Side-chain changes in an antibody Fv against a PhoU domain-containing protein

The target was a PhoU domain-containing protein from a Nitrososphaeraceae archaeon, possibly a single domain of it: MSSTSDRESRLSGLSRKLGHELDEDFRRAGNRLRDILIRDFEREIALAEVFVDRNDLIEAAYHRTLAYAIHNTLRDLEMMIG

The starting design was an antibody Fv: VH: EVQLVESGGGLVQPGGSLRLSCAASGFELEFYRMHWVRQAPGKGLEWIGEIFTVVNQINVHEKFKDRFTISVDKAKNSAYLQMNSLRAEDTAVYYCTRLPKYGYEGLPSNVWGQGTLVTVSS VL: DIQLTQSPSSLSASVGDRVTITCRASESVSKDGENYLQWYQQKPGKAPKLLIYAASKLQSGVPSRFSGSGSGTDFTLTISSLQPEDFATYYCQQDLSGTTFGQGTKLEIK

In silico complex, binder last:
Amino acid sequence: MSSTSDRESRLSGLSRKLGHELDEDFRRAGNRLRDILIRDFEREIALAEVFVDRNDLIEAAYHRTLAYAIHNTLRDLEMMIG
Amino acid sequence: EVQLVESGGGLVQPGGSLRLSCAASGFELEFYRMHWVRQAPGKGLEWIGEIFTVVNQINVHEKFKDRFTISVDKAKNSAYLQMNSLRAEDTAVYYCTRLPKYGYEGLPSNVWGQGTLVTVSS
Amino acid sequence: DIQLTQSPSSLSASVGDRVTITCRASESVSKDGENYLQWYQQKPGKAPKLLIYAASKLQSGVPSRFSGSGSGTDFTLTISSLQPEDFATYYCQQDLSGTTFGQGTKLEIK
């Protein structure tokens, strides 16, 4: 009776520790992805601006569309790791 | 054609409040990190804070956090600096700026407004 | 916060001189082979103007007599042959962790 209860208590404690470590890893990976997406977003916005200045509106629209897609992904990521 | 224009500076008494505006033209302000920087007469540049609405991020330096707030109005393509509990040492020229970001080639990345003077005096 | 200390605080030089200004960061402003360090020029009554970004990359429209170098915590702005229009105050700025400006270096013509 008590040795079974003791084993369950130790397993529960180990399970909570492992869960915390996995949550930390998920948050770190999410923050890393967020930083990459922010950099990519800023790059696509900048490229769109360059192509507007060159009067290449098709290429500008392409980069702006990519920026909007990245923006939507960033919003979803923020909700997941927030 | 890319411009930032600050407004709202003026003379204010200690303890007063003032709201500075930063109107952007030639680009969509909401897609860039927008910064506020001030410069007291004869002194250096001092960073106040930034806003990046893409990820809903607002960072105000700890020195100003309790008195200053930053916001954006997307419809007006404008950023704002709300300053409360003003003191004599807040006397400065206030700039809004799109500070440079490392980008792919040919990027027109750095834009500053002309600045607006805030004078806090009895 | 990362503090930036410029040296010297002021200097006097003649047209044609080579001028060197340094910026020391309290901790590294380099990450993954990139330098998060900019240089600005500011003339009295005007907003700052970007000269150098990423420590060593010359901004469009800036004369080639301006150059930047360094990595980690130590950075240098060099003007190879000083011109009368270079009379100004110069600031370094980092954006690796938050945003910080150096205290400025005032360059005066003898």

The site was a helical surface. Target Ile38, Phe41, Ile45, Ala46, Val50 and Leu74 supplied nonpolar side chains, alongside His71, the acidic Asp35, Glu42, Glu49 and Glu78, and the basic Arg34, Arg39, Arg43 and Arg64. Binder residues are labelled VH or VL and numbered sequentially along each chain, not by an antibody numbering scheme.

All structures and binding effects came from computational prediction, and none was measured. Each trial was compared with the baseline, the best design up to that point.

Trial 1. With VH E28Q, Y32L and E105Q, predicted binding was weaker. In CDR-H1, VH Glu28 had formed a salt bridge with target Arg64, while VH Tyr32 lay against target Ile45 and hydrogen-bonded to Glu49. Glutamine has no charge for the bridge, and leucine has no hydroxyl for the hydrogen bond, so either loss could have mattered. VH Glu105 had made no lasting contact. The variant could not be placed reliably on the target.

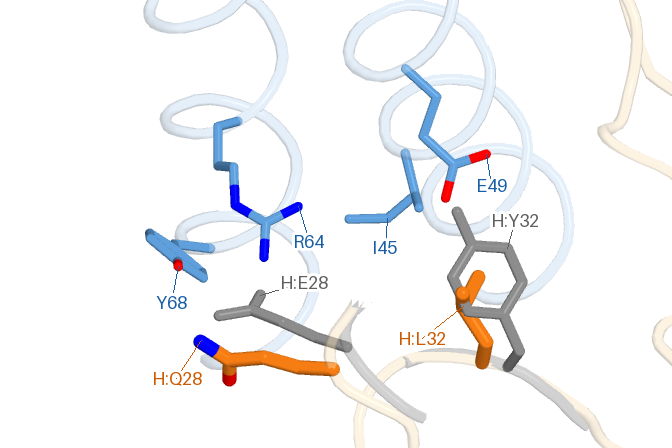
VH Y32L and E28Q near target Ile45, Glu49, Arg64 and Tyr68, with old side chains in gray, new ones in orange and target residues in blue. In every panel, a dashed line is a polar contact in that particular model; the text counts only contacts that most of the models share.

Trial 2. VH Y32F with R33Q ranked worse. Phenylalanine kept the ring at VH 32 but lacked the hydroxyl to bond with target Glu49, and glutamine removed the charge that had paired VH Arg33 with target Glu42. Links to both glutamates were thus at stake, and their effects could not be separated. The binding position became uncertain.

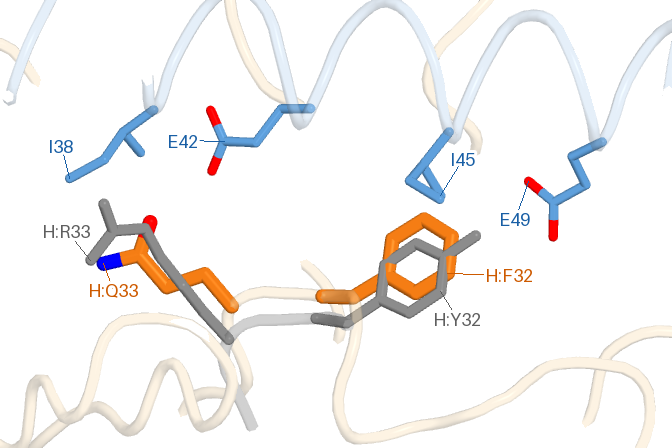
VH Y32F and R33Q beside target Ile38, Glu42, Ile45 and Glu49.

Trial 3. VH R33K and R98Y were predicted to weaken binding greatly. The two arginines had formed salt bridges, VH Arg33 with target Glu42 and VH Arg98, at the base of CDR-H3, with target Glu49. Lysine retains the charge but is shorter and lacks arginine's flat guanidinium group, while tyrosine is neutral. No dependable complex emerged to show which mattered more.

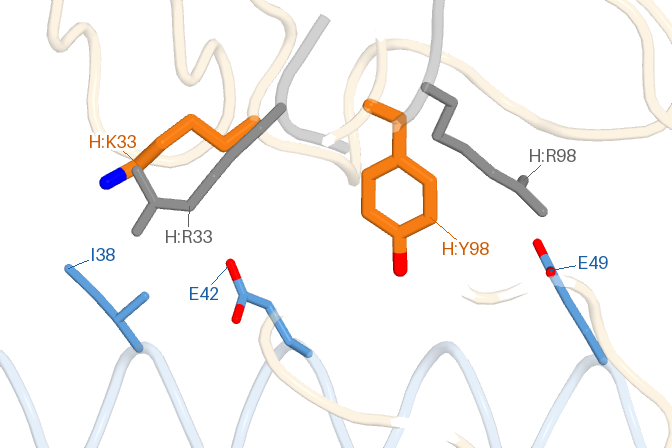
VH R33K and R98Y with target Ile38, Glu42 and Glu49.

Trial 4. Computed binding went up with VH P100Q and VL Y36F, and this variant became the baseline. Neither original residue had held a contact. VH Gln100 only grazed target Ala46, and VL Phe36, in CDR-L1, still had no stable partner. Elsewhere, VL Glu34 gained a salt bridge with target Arg43, and VH Lys101 lost its packing against target Glu42. The benefit may have been indirect, through a small rearrangement of the loops.

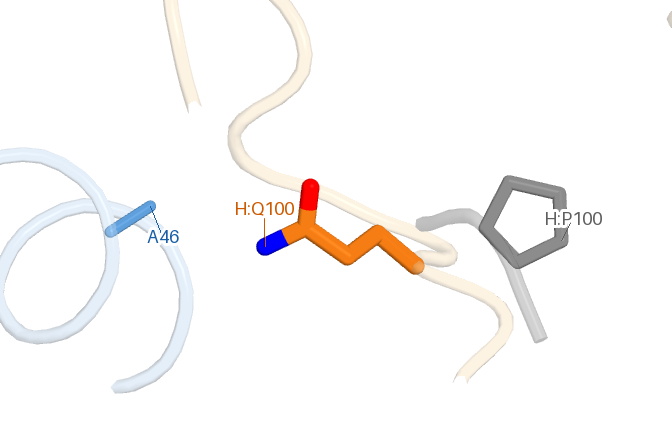
VH P100Q next to target Ala46.

Trial 5. VH F31I together with P108L ranked far worse. VH Phe31 had rested on target Phe41 and Ile45, and VH Pro108 on target Glu49. Isoleucine is hydrophobic but offers no broad aromatic face, and leucine lifts the restraint that proline places on the backbone. A poorer fit or a looser CDR-H3 might explain the result, but the variant's placement was too doubtful to tell.

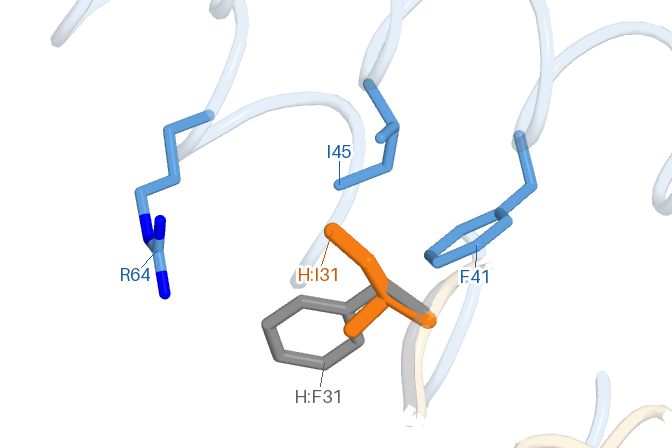
VH F31I with target Phe41, Ile45 and Arg64, the variant superimposed on the earlier design's pose.

Trial 6. Predicted binding was much weaker after VH R33L and Y102H. VH Arg33 had both packed against target Glu42 and paired with its charge, and VH Tyr102 had covered target Arg39 and Glu42. Both replacements were smaller, so the pair probably left this patch less well covered. The prediction gave no clear binding arrangement.

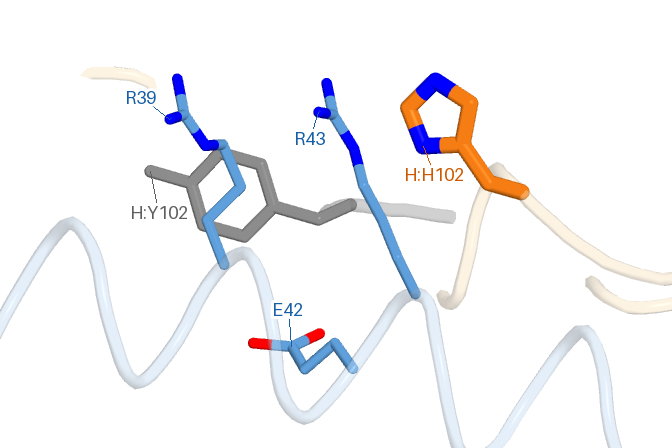
VH Y102H with target Arg39, Glu42 and Arg43, the variant overlaid on the earlier design's pose.

Trial 7. Computed binding went down with VH V55Y and Y102S. In CDR-H2, VH Val55 had touched target Arg34, Ile38 and Leu74. The larger tyrosine kept Ile38 and Leu74, reached Phe41 and hydrogen-bonded to His71, while VH Ser102 gave up the old ring's contacts with target Arg39 and Glu42.

The Fv also shifted. VH Tyr32 and Tyr104 gained contacts, but VH Glu28 parted from target Arg64, VH Phe31 from target Ile45, and VH Val54 from target Phe41. The new contacts evidently did not repay these losses.

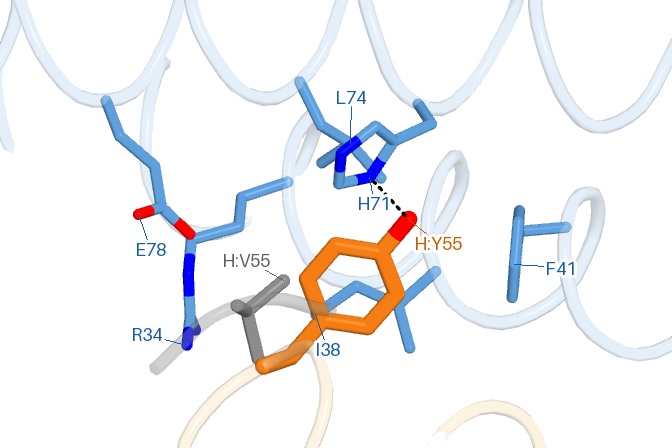
VH V55Y among target Arg34, Ile38, Phe41, His71, Leu74 and Glu78.

Trial 8. The pair VH R33K and F52L was predicted to be very harmful, leaving no trustworthy docking position. VH Phe52 had spanned target Ile38, Phe41 and Glu42, a surface that leucine would probably cover less fully. Lysine at VH 33 had now appeared in two much poorer designs, though never as the only change.

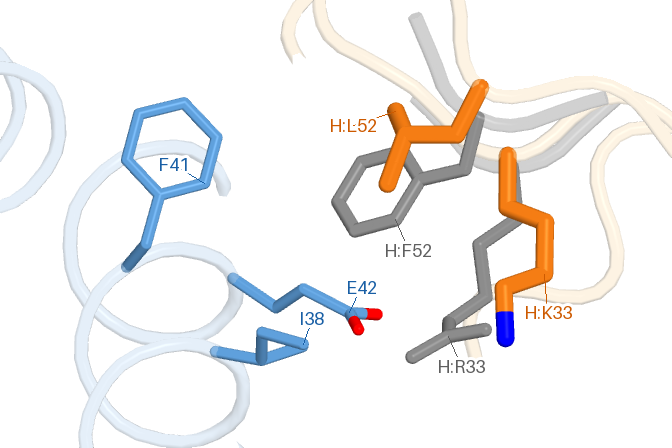
VH F52L and R33K with target Ile38, Phe41 and Glu42, the variant superimposed on the earlier design's pose.

Trial 9. VH Q100P and Y104F were predicted to strengthen binding, and both were carried forward. The first restored the original proline, giving up the faint touch on target Ala46. VH Tyr104 had no persistent contact in the baseline, whereas VH Phe104 settled against target Arg39, Glu42 and Arg43. Long charged side chains have nonpolar stems, and a ring without a hydroxyl may have lain across them more easily. The gain came even though VH Val55 lost target Leu74 and VL Glu34 lost its bridge to target Arg43.

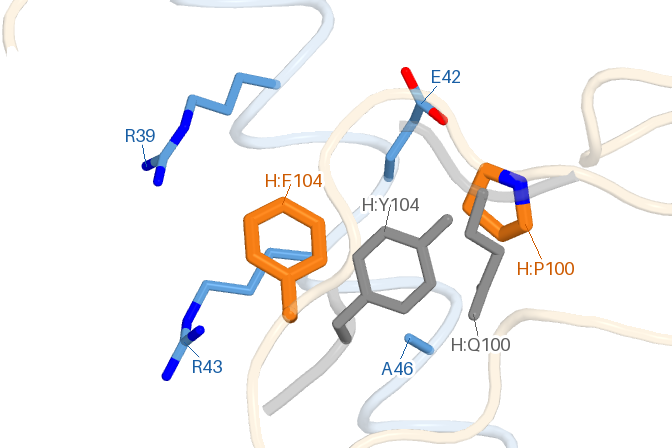
VH Y104F and Q100P with target Arg39, Glu42, Arg43 and Ala46.

Trial 10. The variant carrying VH E28D and VL K31E ranked worse. Aspartate is one methylene shorter than glutamate, and VH Asp28 did not keep the salt bridge to target Arg64. VL Lys31 had sat near the like charge of target Arg32; glutamate removed that repulsion but found no partner. Packing was also lost between VH Leu107 and target Ala46 and Leu47, and between VH Pro108 and target Glu49.

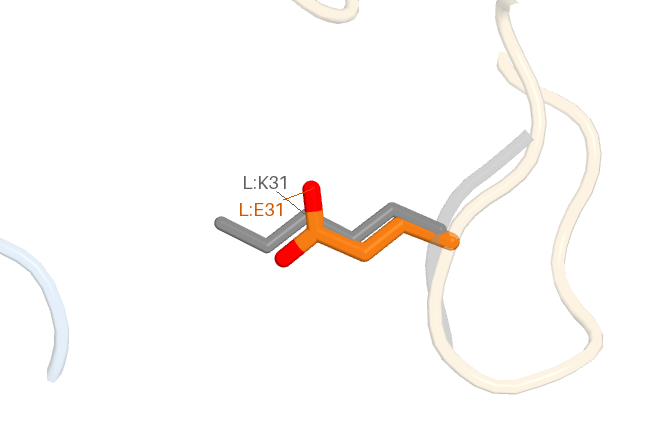
VL K31E, with the old binder overlaid on the new pose and no target residue near enough to draw.

Trial 11. VL K31E with D95T was predicted to be harmless, and the baseline stayed. VL Glu31 again avoided the repulsion from target Arg32 without forming a bridge, perhaps because the acidic target Asp35 was also nearby. VL 95, in CDR-L3, made no firm contact as aspartate or threonine. This result pointed to VH E28D as the likelier cause of the drop in trial 10.

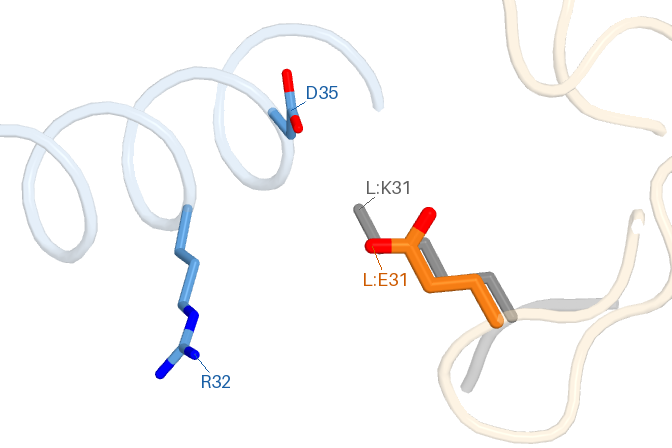
VL K31E near target Arg32 and Asp35.

Trial 12. Computed binding was essentially unchanged by VH T53L with VL K31E and Q59E, and none was kept. Neither VH 53 in CDR-H2 nor VL 59 in CDR-L2 engaged the target before or after. Once more, removing the like-charge pairing of VL Lys31 with target Arg32 brought no evident reward.

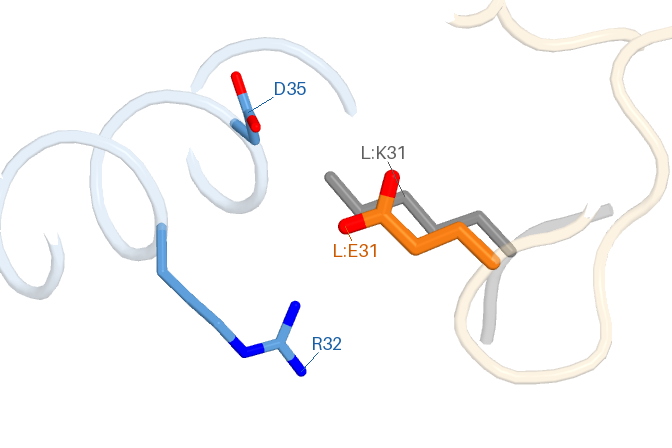
VL K31E alongside target Arg32 and Asp35.

Trial 13. Predicted binding was far weaker with VH Y32S, R98T and L107I. Serine and threonine were probably too short to replace the bonds from VH Tyr32 and Arg98 to target Glu49, and serine also gave up the ring that met target Ile45. VH Leu107 had fitted against target Ala46 and Leu47, where isoleucine's different branching may have been a further cost. The Fv had no well-defined position.

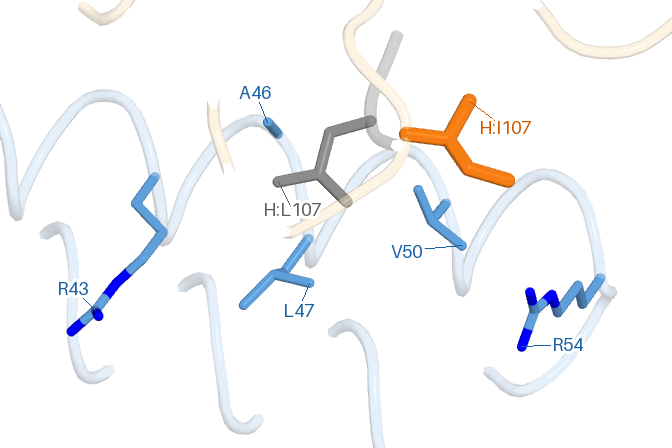
VH L107I with target Arg43, Ala46, Leu47, Val50 and Arg54.

Trial 14. VH R33Y, L99W and G103Y ranked better and gave a new baseline. VH Tyr33 exchanged the salt bridge for packing against target Ile38 as well as Glu42, showing that a positive charge was not essential there. VH 99 and 103 had no sustained contacts before or after, but the new rings may have reshaped CDR-H3, so tyrosine at VH 33 could not take sole credit.

Nearby, VH Val55 regained target Leu74, VH Tyr102 reached target Ile38, and the VH Lys101 backbone hydrogen-bonded to target Glu42. VH Phe52 and Tyr102 stopped packing against target Glu42, and VH Val54 lost a backbone hydrogen bond to target His71.

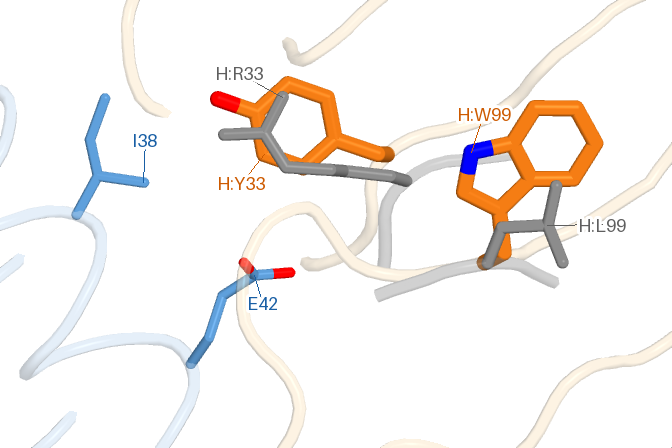
VH R33Y and L99W with target Ile38 and Glu42.

Trial 15. Computed binding dropped sharply with VH Y33E and S109G, and the complex could no longer be modelled with confidence. Glutamate removed the ring from target Ile38 and would have brought a negative charge close to target Glu42. VH Ser109 had only brushed target Glu49, making the first change the likelier cause, although glycine could also have loosened the loop.

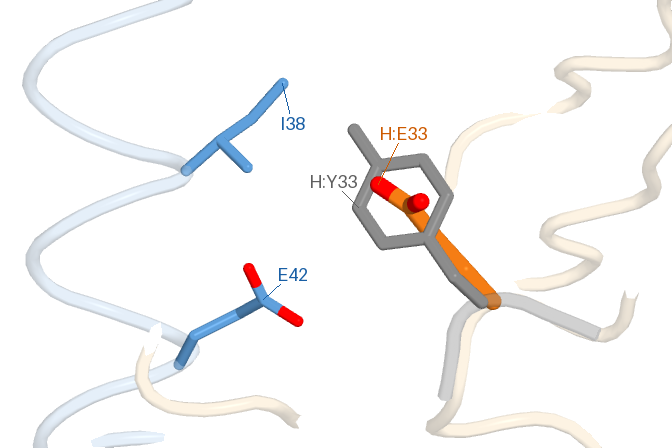
VH Y33E with target Ile38 and Glu42, the variant overlaid on the earlier design's pose.

Trial 16. VH Y102D and P108N ranked much worse. VH Tyr102 had lain against target Ile38 and Arg39 while its backbone hydrogen-bonded to Glu42, and VH Pro108 had rested on target Ala46. Aspartate probably lost the packing and added repulsion near target Asp35 and Glu42, and asparagine replaced a rigid nonpolar ring with a polar group. The variant's position remained unresolved.

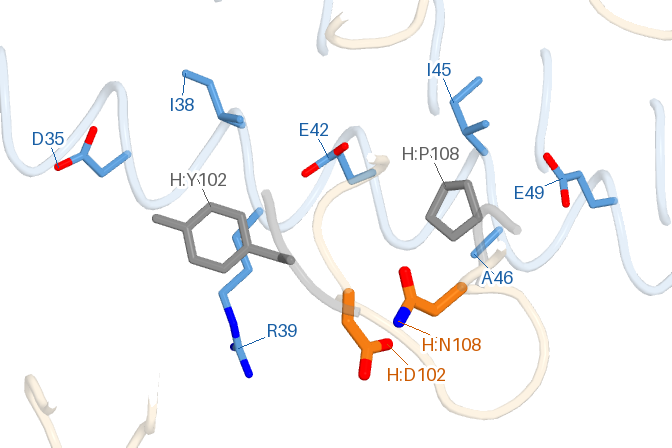
VH Y102D and P108N with target Asp35, Ile38, Arg39, Glu42 and Ala46, the variant superimposed on the earlier design's pose.

The best design overall was that of trial 14, which ranked far above the start and had a confidently predicted interface. It carried VH R33Y, L99W, G103Y and Y104F, together with VL Y36F.

Its sequence was: VH: EVQLVESGGGLVQPGGSLRLSCAASGFELEFYYMHWVRQAPGKGLEWIGEIFTVVNQINVHEKFKDRFTISVDKAKNSAYLQMNSLRAEDTAVYYCTRWPKYYFEGLPSNVWGQGTLVTVSS VL: DIQLTQSPSSLSASVGDRVTITCRASESVSKDGENFLQWYQQKPGKAPKLLIYAASKLQSGVPSRFSGSGSGTDFTLTISSLQPEDFATYYCQQDLSGTTFGQGTKLEIK

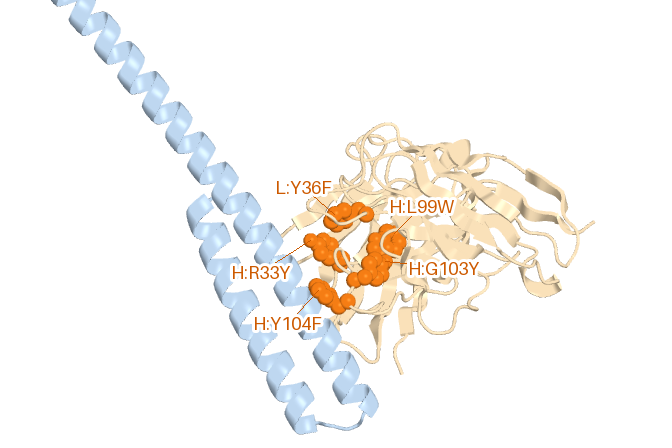
The whole final complex, with the target in pale blue, the binder in pale orange and side chains that differ from the start as orange spheres.

For this target, the predictions favored broad aromatic cover of the surface from target Ile38 to Ile45, supplied by VH Phe31, Tyr32, Tyr33, Phe52, Tyr102 and Phe104. Compact nonpolar residues flanked it: VH Val54 and Val55 toward target His71 and Leu74, and VH Leu107 and Pro108 on target Ala46.

Among polar contacts, they favored hydrogen-bond donors for target Glu49, namely the hydroxyl of VH Tyr32 and the charged guanidinium of VH Arg98. Target Glu42 accepted ring packing and CDR-H3 backbone hydrogen bonds in place of a salt bridge. At VH 33, the large, flat-ended tyrosine and arginine fared better than lysine, glutamine, leucine or glutamate. VL Lys31 and Glu34 finished paired with target Asp35 and Arg39, whereas the bridge from VH Glu28 to target Arg64, seemingly useful earlier, was absent from the final interface.

The predictions disfavored shrinking the contacting rings, removing the partners of target Glu49, and placing acids near target Glu42. Because every trial combined changes, these preferences were inferences from the series as a whole.